Scientist: The target is a TlpA family protein disulfide reductase from Flavobacteriaceae: MKNILILFLSFGLFVHGQKKQDSIEYDIEKLKEQHGLVHFMKDQATDFNVKMINGDTIKLSDLKGKVVLLNFWATWCGPCLAEFKEIPEKILKPFNNDNFFFLSISRGEREGKVKRMMSKLKESGIEFNVGIDPKKEIWNMYATKYIPKNFVIDKNGIIRYIYSGYSEESVNILANEIKKLLAE

The starting minibinder is: SEELLLLEGITRVEFEIQELYFEYAEAYYERLGIDEDDDDDDYEYSEDDWELWEEAKKDFEKGVKEIKERAQ

Computed backbone of the complex, before any changes:
């Protein structure tokens, strides 16, 4: 009789624990759908090679040991361009001498279009290298919709923070997350 | 759901702001006739498109302020 009671108590705790785990997993999938996410926090960032407009090829896994800001944008995205106006002073300048890399990728656009936009932005003092992903092969590994999209990746290649969209504070938030991870 | 977000290091306030952005961005692109999912669009961004976002941004940031005030 004591053994039967112990089994029922253990079974009850197991069933409760399984229901909570299933509820948590459902909430994550709902949030990923709402935010257009394939990846989530604590995921290992999926590796890729990206062609940069300066002619370089970057492999994400070669950036291990650095904190990476992986940024997805497009030339038609007004909020992305508003974000870019803040990047030189809030991201590039403060982290210039750190183990940090800014990896910006135009998703779904041809190289010529991206180069023309970056040439235009250079006239306004916005100058940095960007990658191209004309078939969205890299984008589709990470997200399904909503740009700008930012993934903060730690020195071990783990996604530690995700910001979807843009606000007056969003680049300050990203800078703070980068600073935290650099100090680890 | 709030417990889950805190465990992942993102506050409910931050997610509400992001979801509000999605509404304003979608409305902005619909107004411009931009299809966010269209991959072969030869559309080139113009200064008039930029100004429309600056107008949408004002209303969006007012909504952000309201979200933050409710969370206090």
């Amino acid at each position: 009789m004591k053994n039967i009671l112990i089994l029922f108590l253990s079974f009850g705790l197991f069933v409760h624990g399984q229901k909570k785990q299933d509820s948590i997993e459902y909430d994550i999938e709902k949030l990923k759908e709402q935010h257009g996410l394939v990846h989530f926090m604590k995921d290992q960032a999926t590796d890729f090679n990206v062609k940069m407009i300066n002619g370089d090829t970057i492999k994400l896994s070669d950036l291990k040991g650095k904190v990476v800001l992986l940024n997805f944008w497009a030339t038609w995205c007004g909020p992305c361009l508003a974000e870019f106006k803040e990047i030189p002073e809030k991201i590039l300048k403060p982290f210039n001498n750190d183990n940090f890399f800014f990896l910006s990728i135009s998703r779904g656009e041809r190289e010529g279009k991206v180069k023309r936009m970056m040439s235009k932005l250079k006239e306004s003092g916005i100058e940095f290298n960007v990658g191209i992903d004309p078939k969205k092969e890299i984008w589709n590994m990470y997200a399904t919709k909503y740009i700008p999209k930012n993934f903060v990746i730690d020195k071990n290649g783990i996604i530690r923070y995700i910001y979807s969209g843009y606000s007056e504070e969003s680049v300050n938030i990203l800078a703070n997350e980068i600073k935290k991870l650099l100090a680890e | 759901s709030e417990e889950l977000l805190l465990l992942e290091g993102i506050t409910r306030v931050e997610f509400e702001i992001q979801e509000l952005y999605f509404e304003y961005a979608e409305a902005y692109y619909e107004r411009l006739g931009i299809d966010e999912d269209d991959d072969d669009d030869d559309y080139e961004y113009s200064e008039d498109d930029w100004e429309l976002w600056e107008e949408a941004k004002k209303d969006f940031e007012k909504g952000v302020k309201e979200i933050k005030e409710r969370a206090q």

How does it sit?

Colleague: Every structure and outcome here is computed, with no experimental support. Helix 1 lies against the target's I28, F40 and M41. Helix 2 runs past the target's H35, Y146 and strand 161–164. An acidic loop reaches the target's W76 and K113, and helix 3 covers its P79 and S167.

Scientist: What does Y21N/Y29M/E61D do to the binder?

Colleague: It is predicted to diminish binding sharply. On helix 2, Y21 lies against the target's P79 and hydrogen-bonds to its I147 backbone, while Y29 meets its W76 and C77. E61, on helix 3, touches the target's E168. The variant has no reliable pose; losing both rings is a plausible cause.

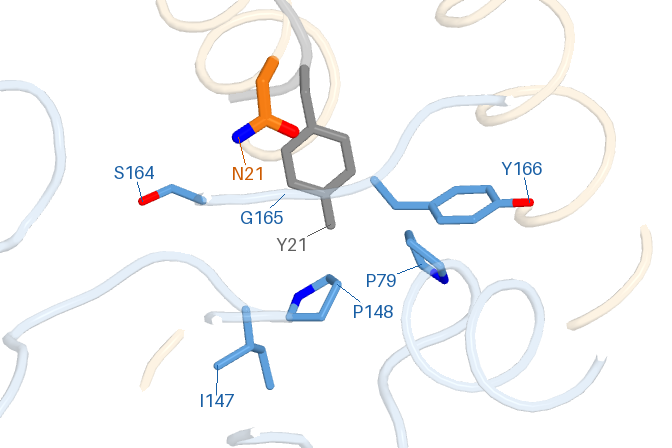
Y21N overlaid on the earlier pose near target P79 and I147, with the old side chain gray, the new orange and target residues blue. Only one of the repeated predictions is pictured each time, with dashes for its possible hydrogen bonds; a bond that most other predictions lack is treated as absent in the text.

Scientist: And W53V/K57S, on helix 3?

Colleague: That badly underperforms in silico. W53 covers the target's G78 and P79, whereas valine only grazes P79. Serine loses K57's faint contacts, and the binder shifts. Valine is probably too small to replace the broad indole.

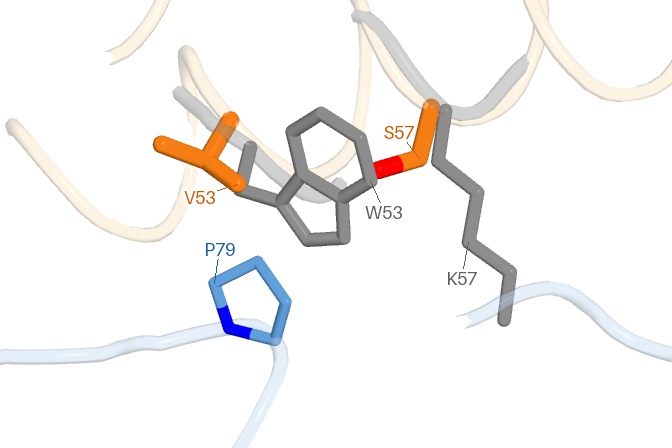
W53V/K57S near target P79, with the old binder overlaid on the new pose.

Scientist: What about Q18Y/F22Y/D40S?

Colleague: It is computed to be strongly unfavorable. On helix 2, Q18 hydrogen-bonds to the target's H35 and S164 backbone, and F22 nestles among its H35, Y146 and S164. Loop residue D40 has no stable contact. No dependable pose emerges, perhaps because the tyrosines crowd this patch.

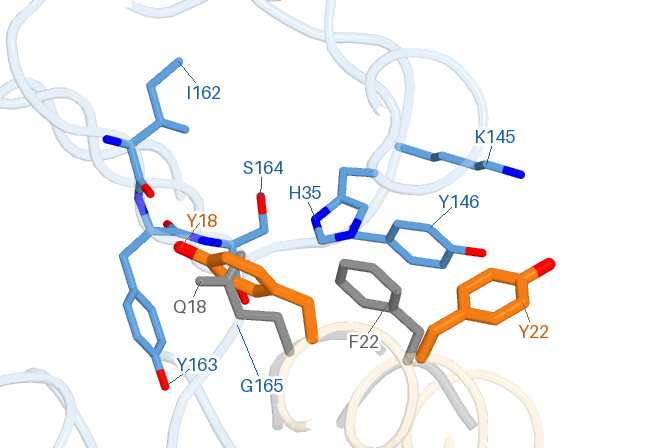
Q18Y/F22Y overlaid on the earlier pose near target H35, Y146 and S164.

Scientist: Suppose the combination is E8D/Q18Y/F22Y.

Colleague: It is predicted to be highly deleterious, again without a reliable pose. Aspartate shortens E8, which rests on the target's F40 and M41 from helix 1. The shared tyrosine pair is the likelier cause, though neither tyrosine is isolated.

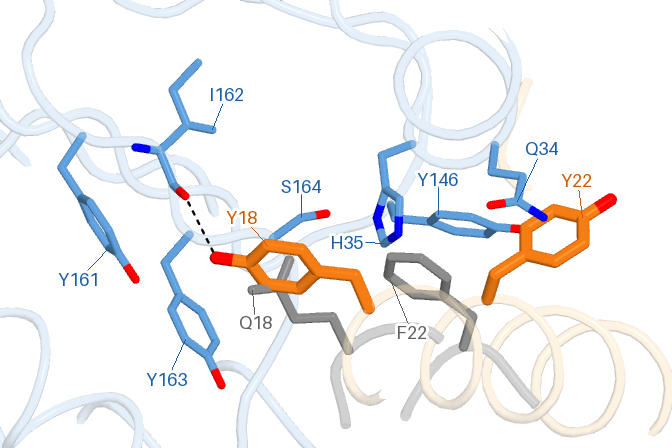
Q18Y/F22Y near target H35, Y146, Y163 and S164.

Scientist: How does F22R/F60L fare?

Colleague: It underperforms in silico. Of F22's target partners, arginine keeps only Y146. On helix 3, leucine loses F60's contacts with the target's Y166 and S167. The binder moves, and its Y21 leaves the target's P79 and I147, suggesting that one or both phenyl rings help seat it.

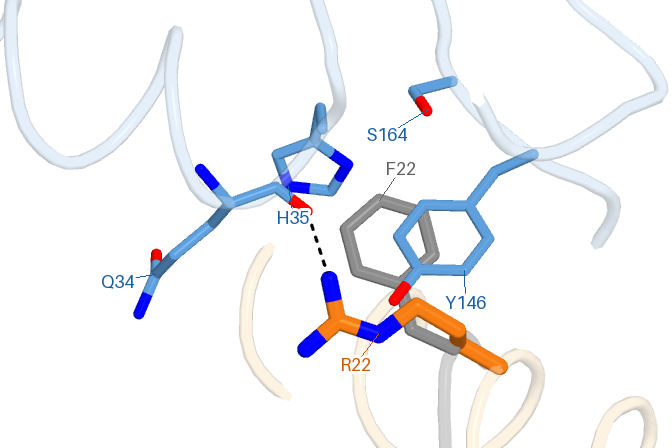
F22R near target H35, Y146 and S164.

Scientist: And S1M/E8L/K57Q?

Colleague: This is predicted to boost binding, and becomes the template. L8 touches the target's L31 and F40, a hydrophobic patch that plausibly suits leucine better than charged glutamate. The terminal M1 has no lasting contact, and Q57, like the lysine, only skims the target. No edit can be credited alone.

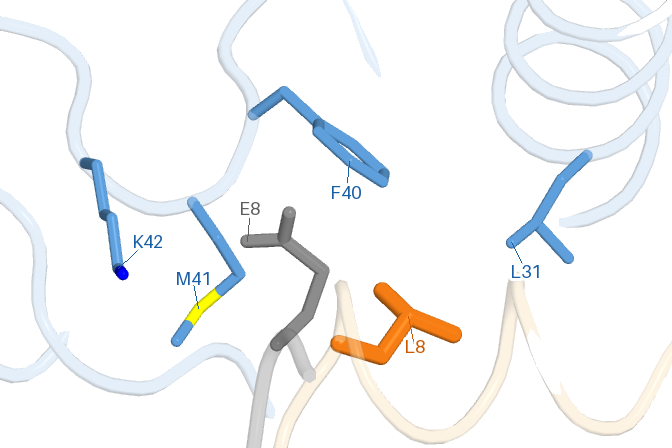
E8L near target L31, F40 and M41.

Scientist: What happens with E44I/Q57N?

Colleague: It is computed to be unfavorable against the new template. Loop residue E44 forms a salt bridge with the target's R116, which isoleucine cannot make, and N57 loses glutamine's light contacts. The missing charge pair may explain the decline.

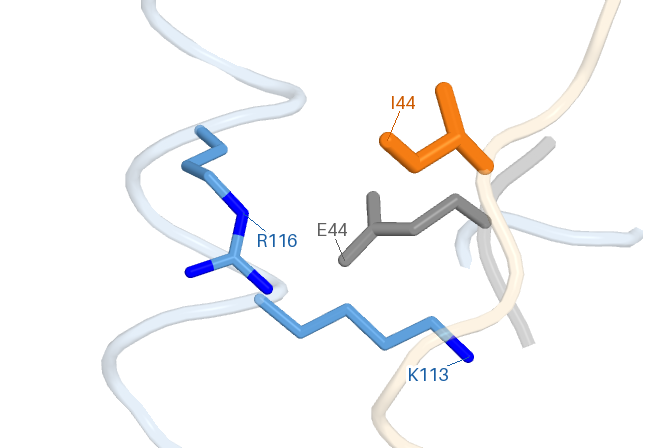
E44I near target K113 and R116.

Scientist: What about I10V/D40N, both in loops?

Colleague: This variant outperforms in silico and takes over as the template. V10 touches the target's Y161, as I10 does in the preceding template. N40 keeps a backbone hydrogen bond to the target's K113 and adds contact with its W76, perhaps because a neutral amide sits more easily against a ring. The binder's L8 also gains backbone pairing with the target's I162. Either edit could be responsible.

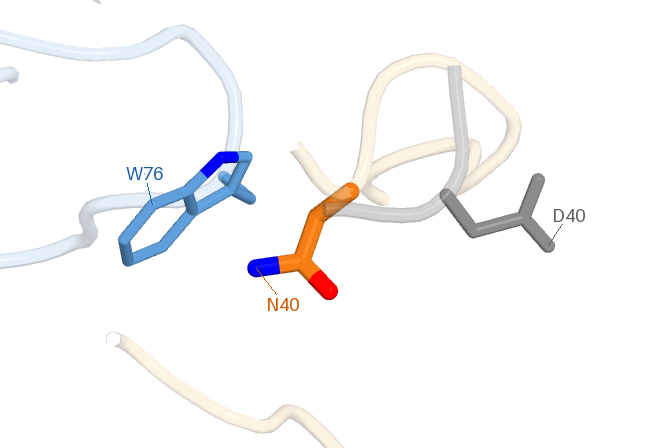
D40N beside target W76.

Scientist: How about E19I/Y43F/D48E?

Colleague: It is predicted to be deleterious. On helix 2, isoleucine trades E19's hydrogen bond to the target's H35 for contact with its Q34. In the loop, F43 keeps the backbone bond to the target's K113 and adds contact with its W76. Position 48, on helix 3, stays unengaged. The new packing may not repay the lost hydrogen bonds, which include loop bonds to the target's R107 and W76.

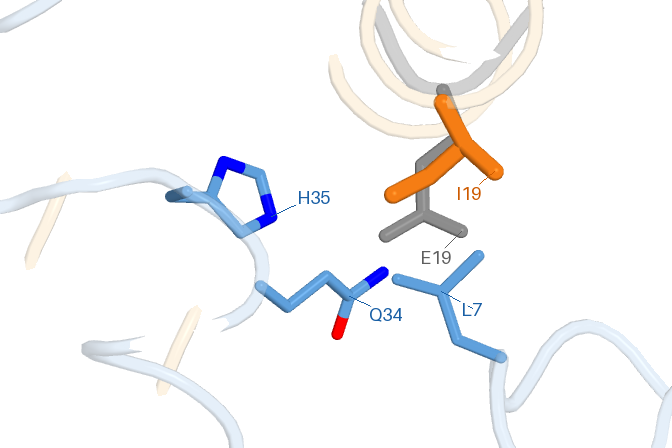
E19I near target Q34 and H35.

Scientist: And I17V/F22E, on helix 2?

Colleague: The pair is predicted to diminish binding. Either residue at 17 just brushes the target's Y163 and S167. E22 hydrogen-bonds to the target's H35 and still meets its Y146, but loses its S164. Helix 1 also loses its backbone pairing. A polar bond seems a poor substitute for the ring.

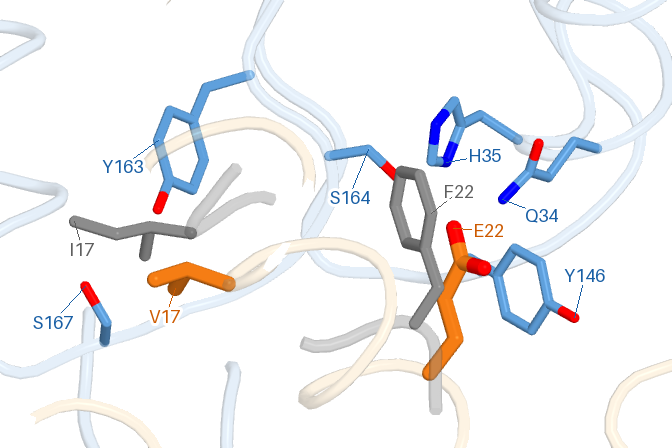
I17V/F22E near target H35, Y146, Y163 and S164.

Scientist: What does Y21F/Y45M do?

Colleague: It underperforms in silico. F21 still touches the target's P79 and G165, but lacks the hydroxyl to bond with its I147 backbone. In the loop, Y45 spans the target's T75, W76 and L81, while methionine reaches only W76. Either loss could matter.

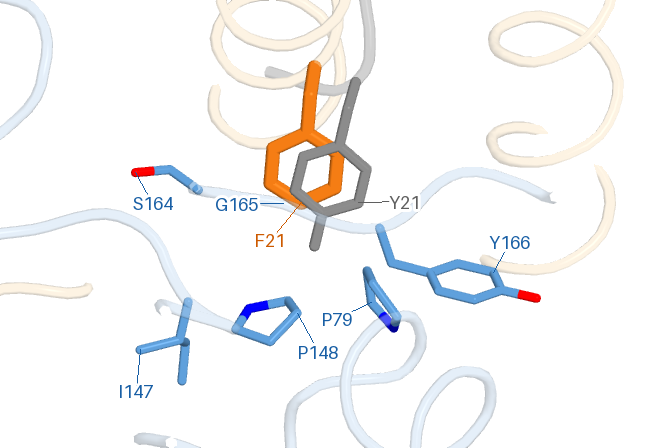
Y21F near target P79, I147 and G165.

Scientist: What about F22E/D38E?

Colleague: It is computed to be unfavorable. E22 again gains a hydrogen bond to the target's H35 and gives up its S164. In the loop, D38's backbone bonds to the target's R107, which E38 hardly reaches. Since the charge is unchanged, the longer side chain may disturb the loop's shape.

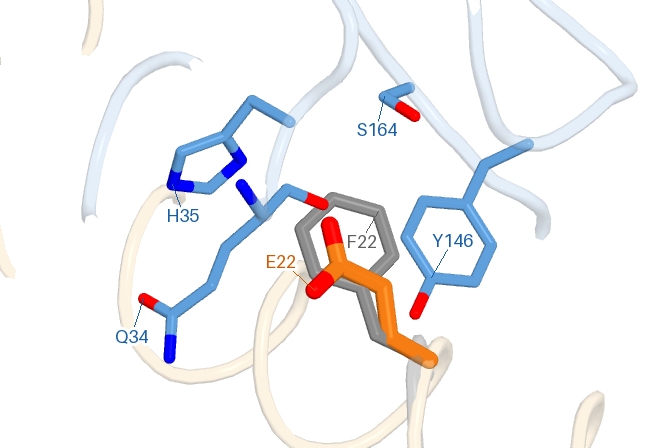
F22E near target H35, Y146 and S164.

Scientist: And F22E/Y45M/E51A?

Colleague: That is predicted to diminish binding greatly. E22 meets the target's H35 and Y146, while M45 again holds only its W76. Position 51, on helix 3, has no stable contact either way. The binder's L7 also leaves the target's I28 and L31. The two aromatic losses may add up.

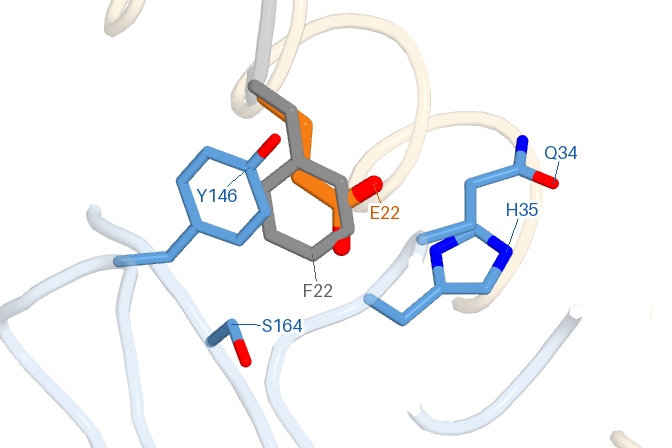
F22E beside target Q34, H35 and Y146.

Scientist: How does L7N/E19Y/F60R do?

Colleague: It underperforms by a wide margin in silico. On helix 1, L7 lies against the target's I28, L31 and F40 and pairs with its M41 backbone; asparagine merely grazes its K42. Y19 exchanges the bond to the target's H35 for contact with its Q34. R60 keeps the target's S167 and adds a salt bridge to its E168, apparently too little to offset the lost hydrophobic anchor and hydrogen bonds.

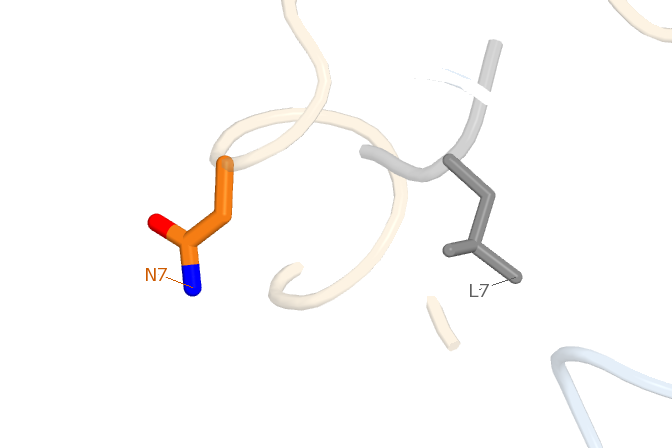
L7N, with the old binder overlaid on the new pose and no target residue near enough to draw.

Scientist: And V10F/Y29H/E36D?

Colleague: It is predicted to be severely deleterious. F10 retains the target's Y161, but H29 scarcely reaches its W76 and loses its C77. In the loop, D36 keeps the bond to the target's R107 and adds bonds to its K136 and Y146 backbone. The binder's L7 loses its hydrophobic contacts, possibly displaced by the bulkier F10, and the smaller ring at 29 may contribute.

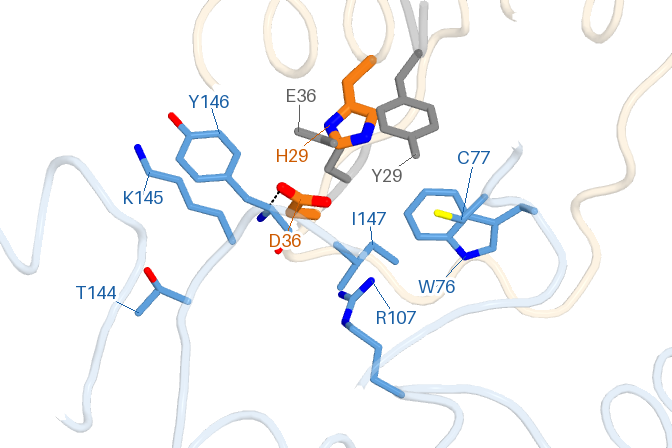
Y29H/E36D near target W76, C77, R107 and Y146.

Scientist: Which design comes out best overall?

Colleague: The template carrying S1M/E8L/I10V/D40N/K57Q, which is predicted to bind far better than the start, with a confidently modelled interface: MEELLLLLGVTRVEFEIQELYFEYAEAYYERLGIDEDDDNDDYEYSEDDWELWEEAQKDFEKGVKEIKERAQ

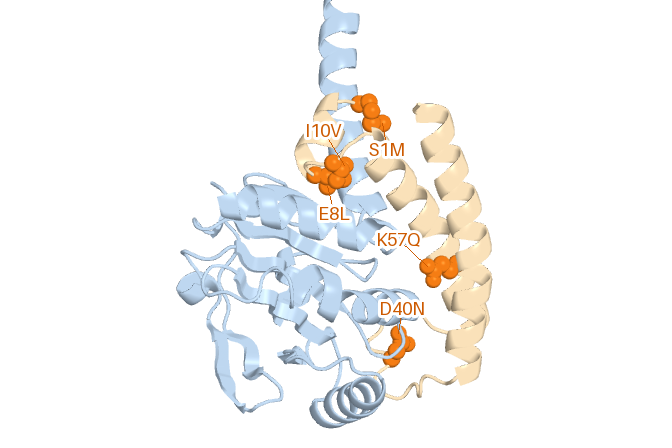
The final complex, with the target pale blue, the binder pale orange and side chains differing from the start as orange spheres.

Scientist: So what does this target want?

Colleague: The edits come in groups, so individual preferences are inferences. The predictions favor leucines at binder positions 7 and 8, with backbone pairing to the target's M41 and I162, and a small hydrophobic residue at 10. On helix 2 they favor polar Q18 and E19, Y21 with its hydroxyl, F22 between the target's H35 and Y146, and Y29 against its W76 and C77.

In the loop they favor D38, neutral N40, acidic E44 and aromatic Y45, and on helix 3, the rings of W53 and F60. They disfavor tyrosines at both 18 and 22, charge at 22, and trading hydrophobic anchors for smaller or more polar side chains, even when a new hydrogen bond or salt bridge appears.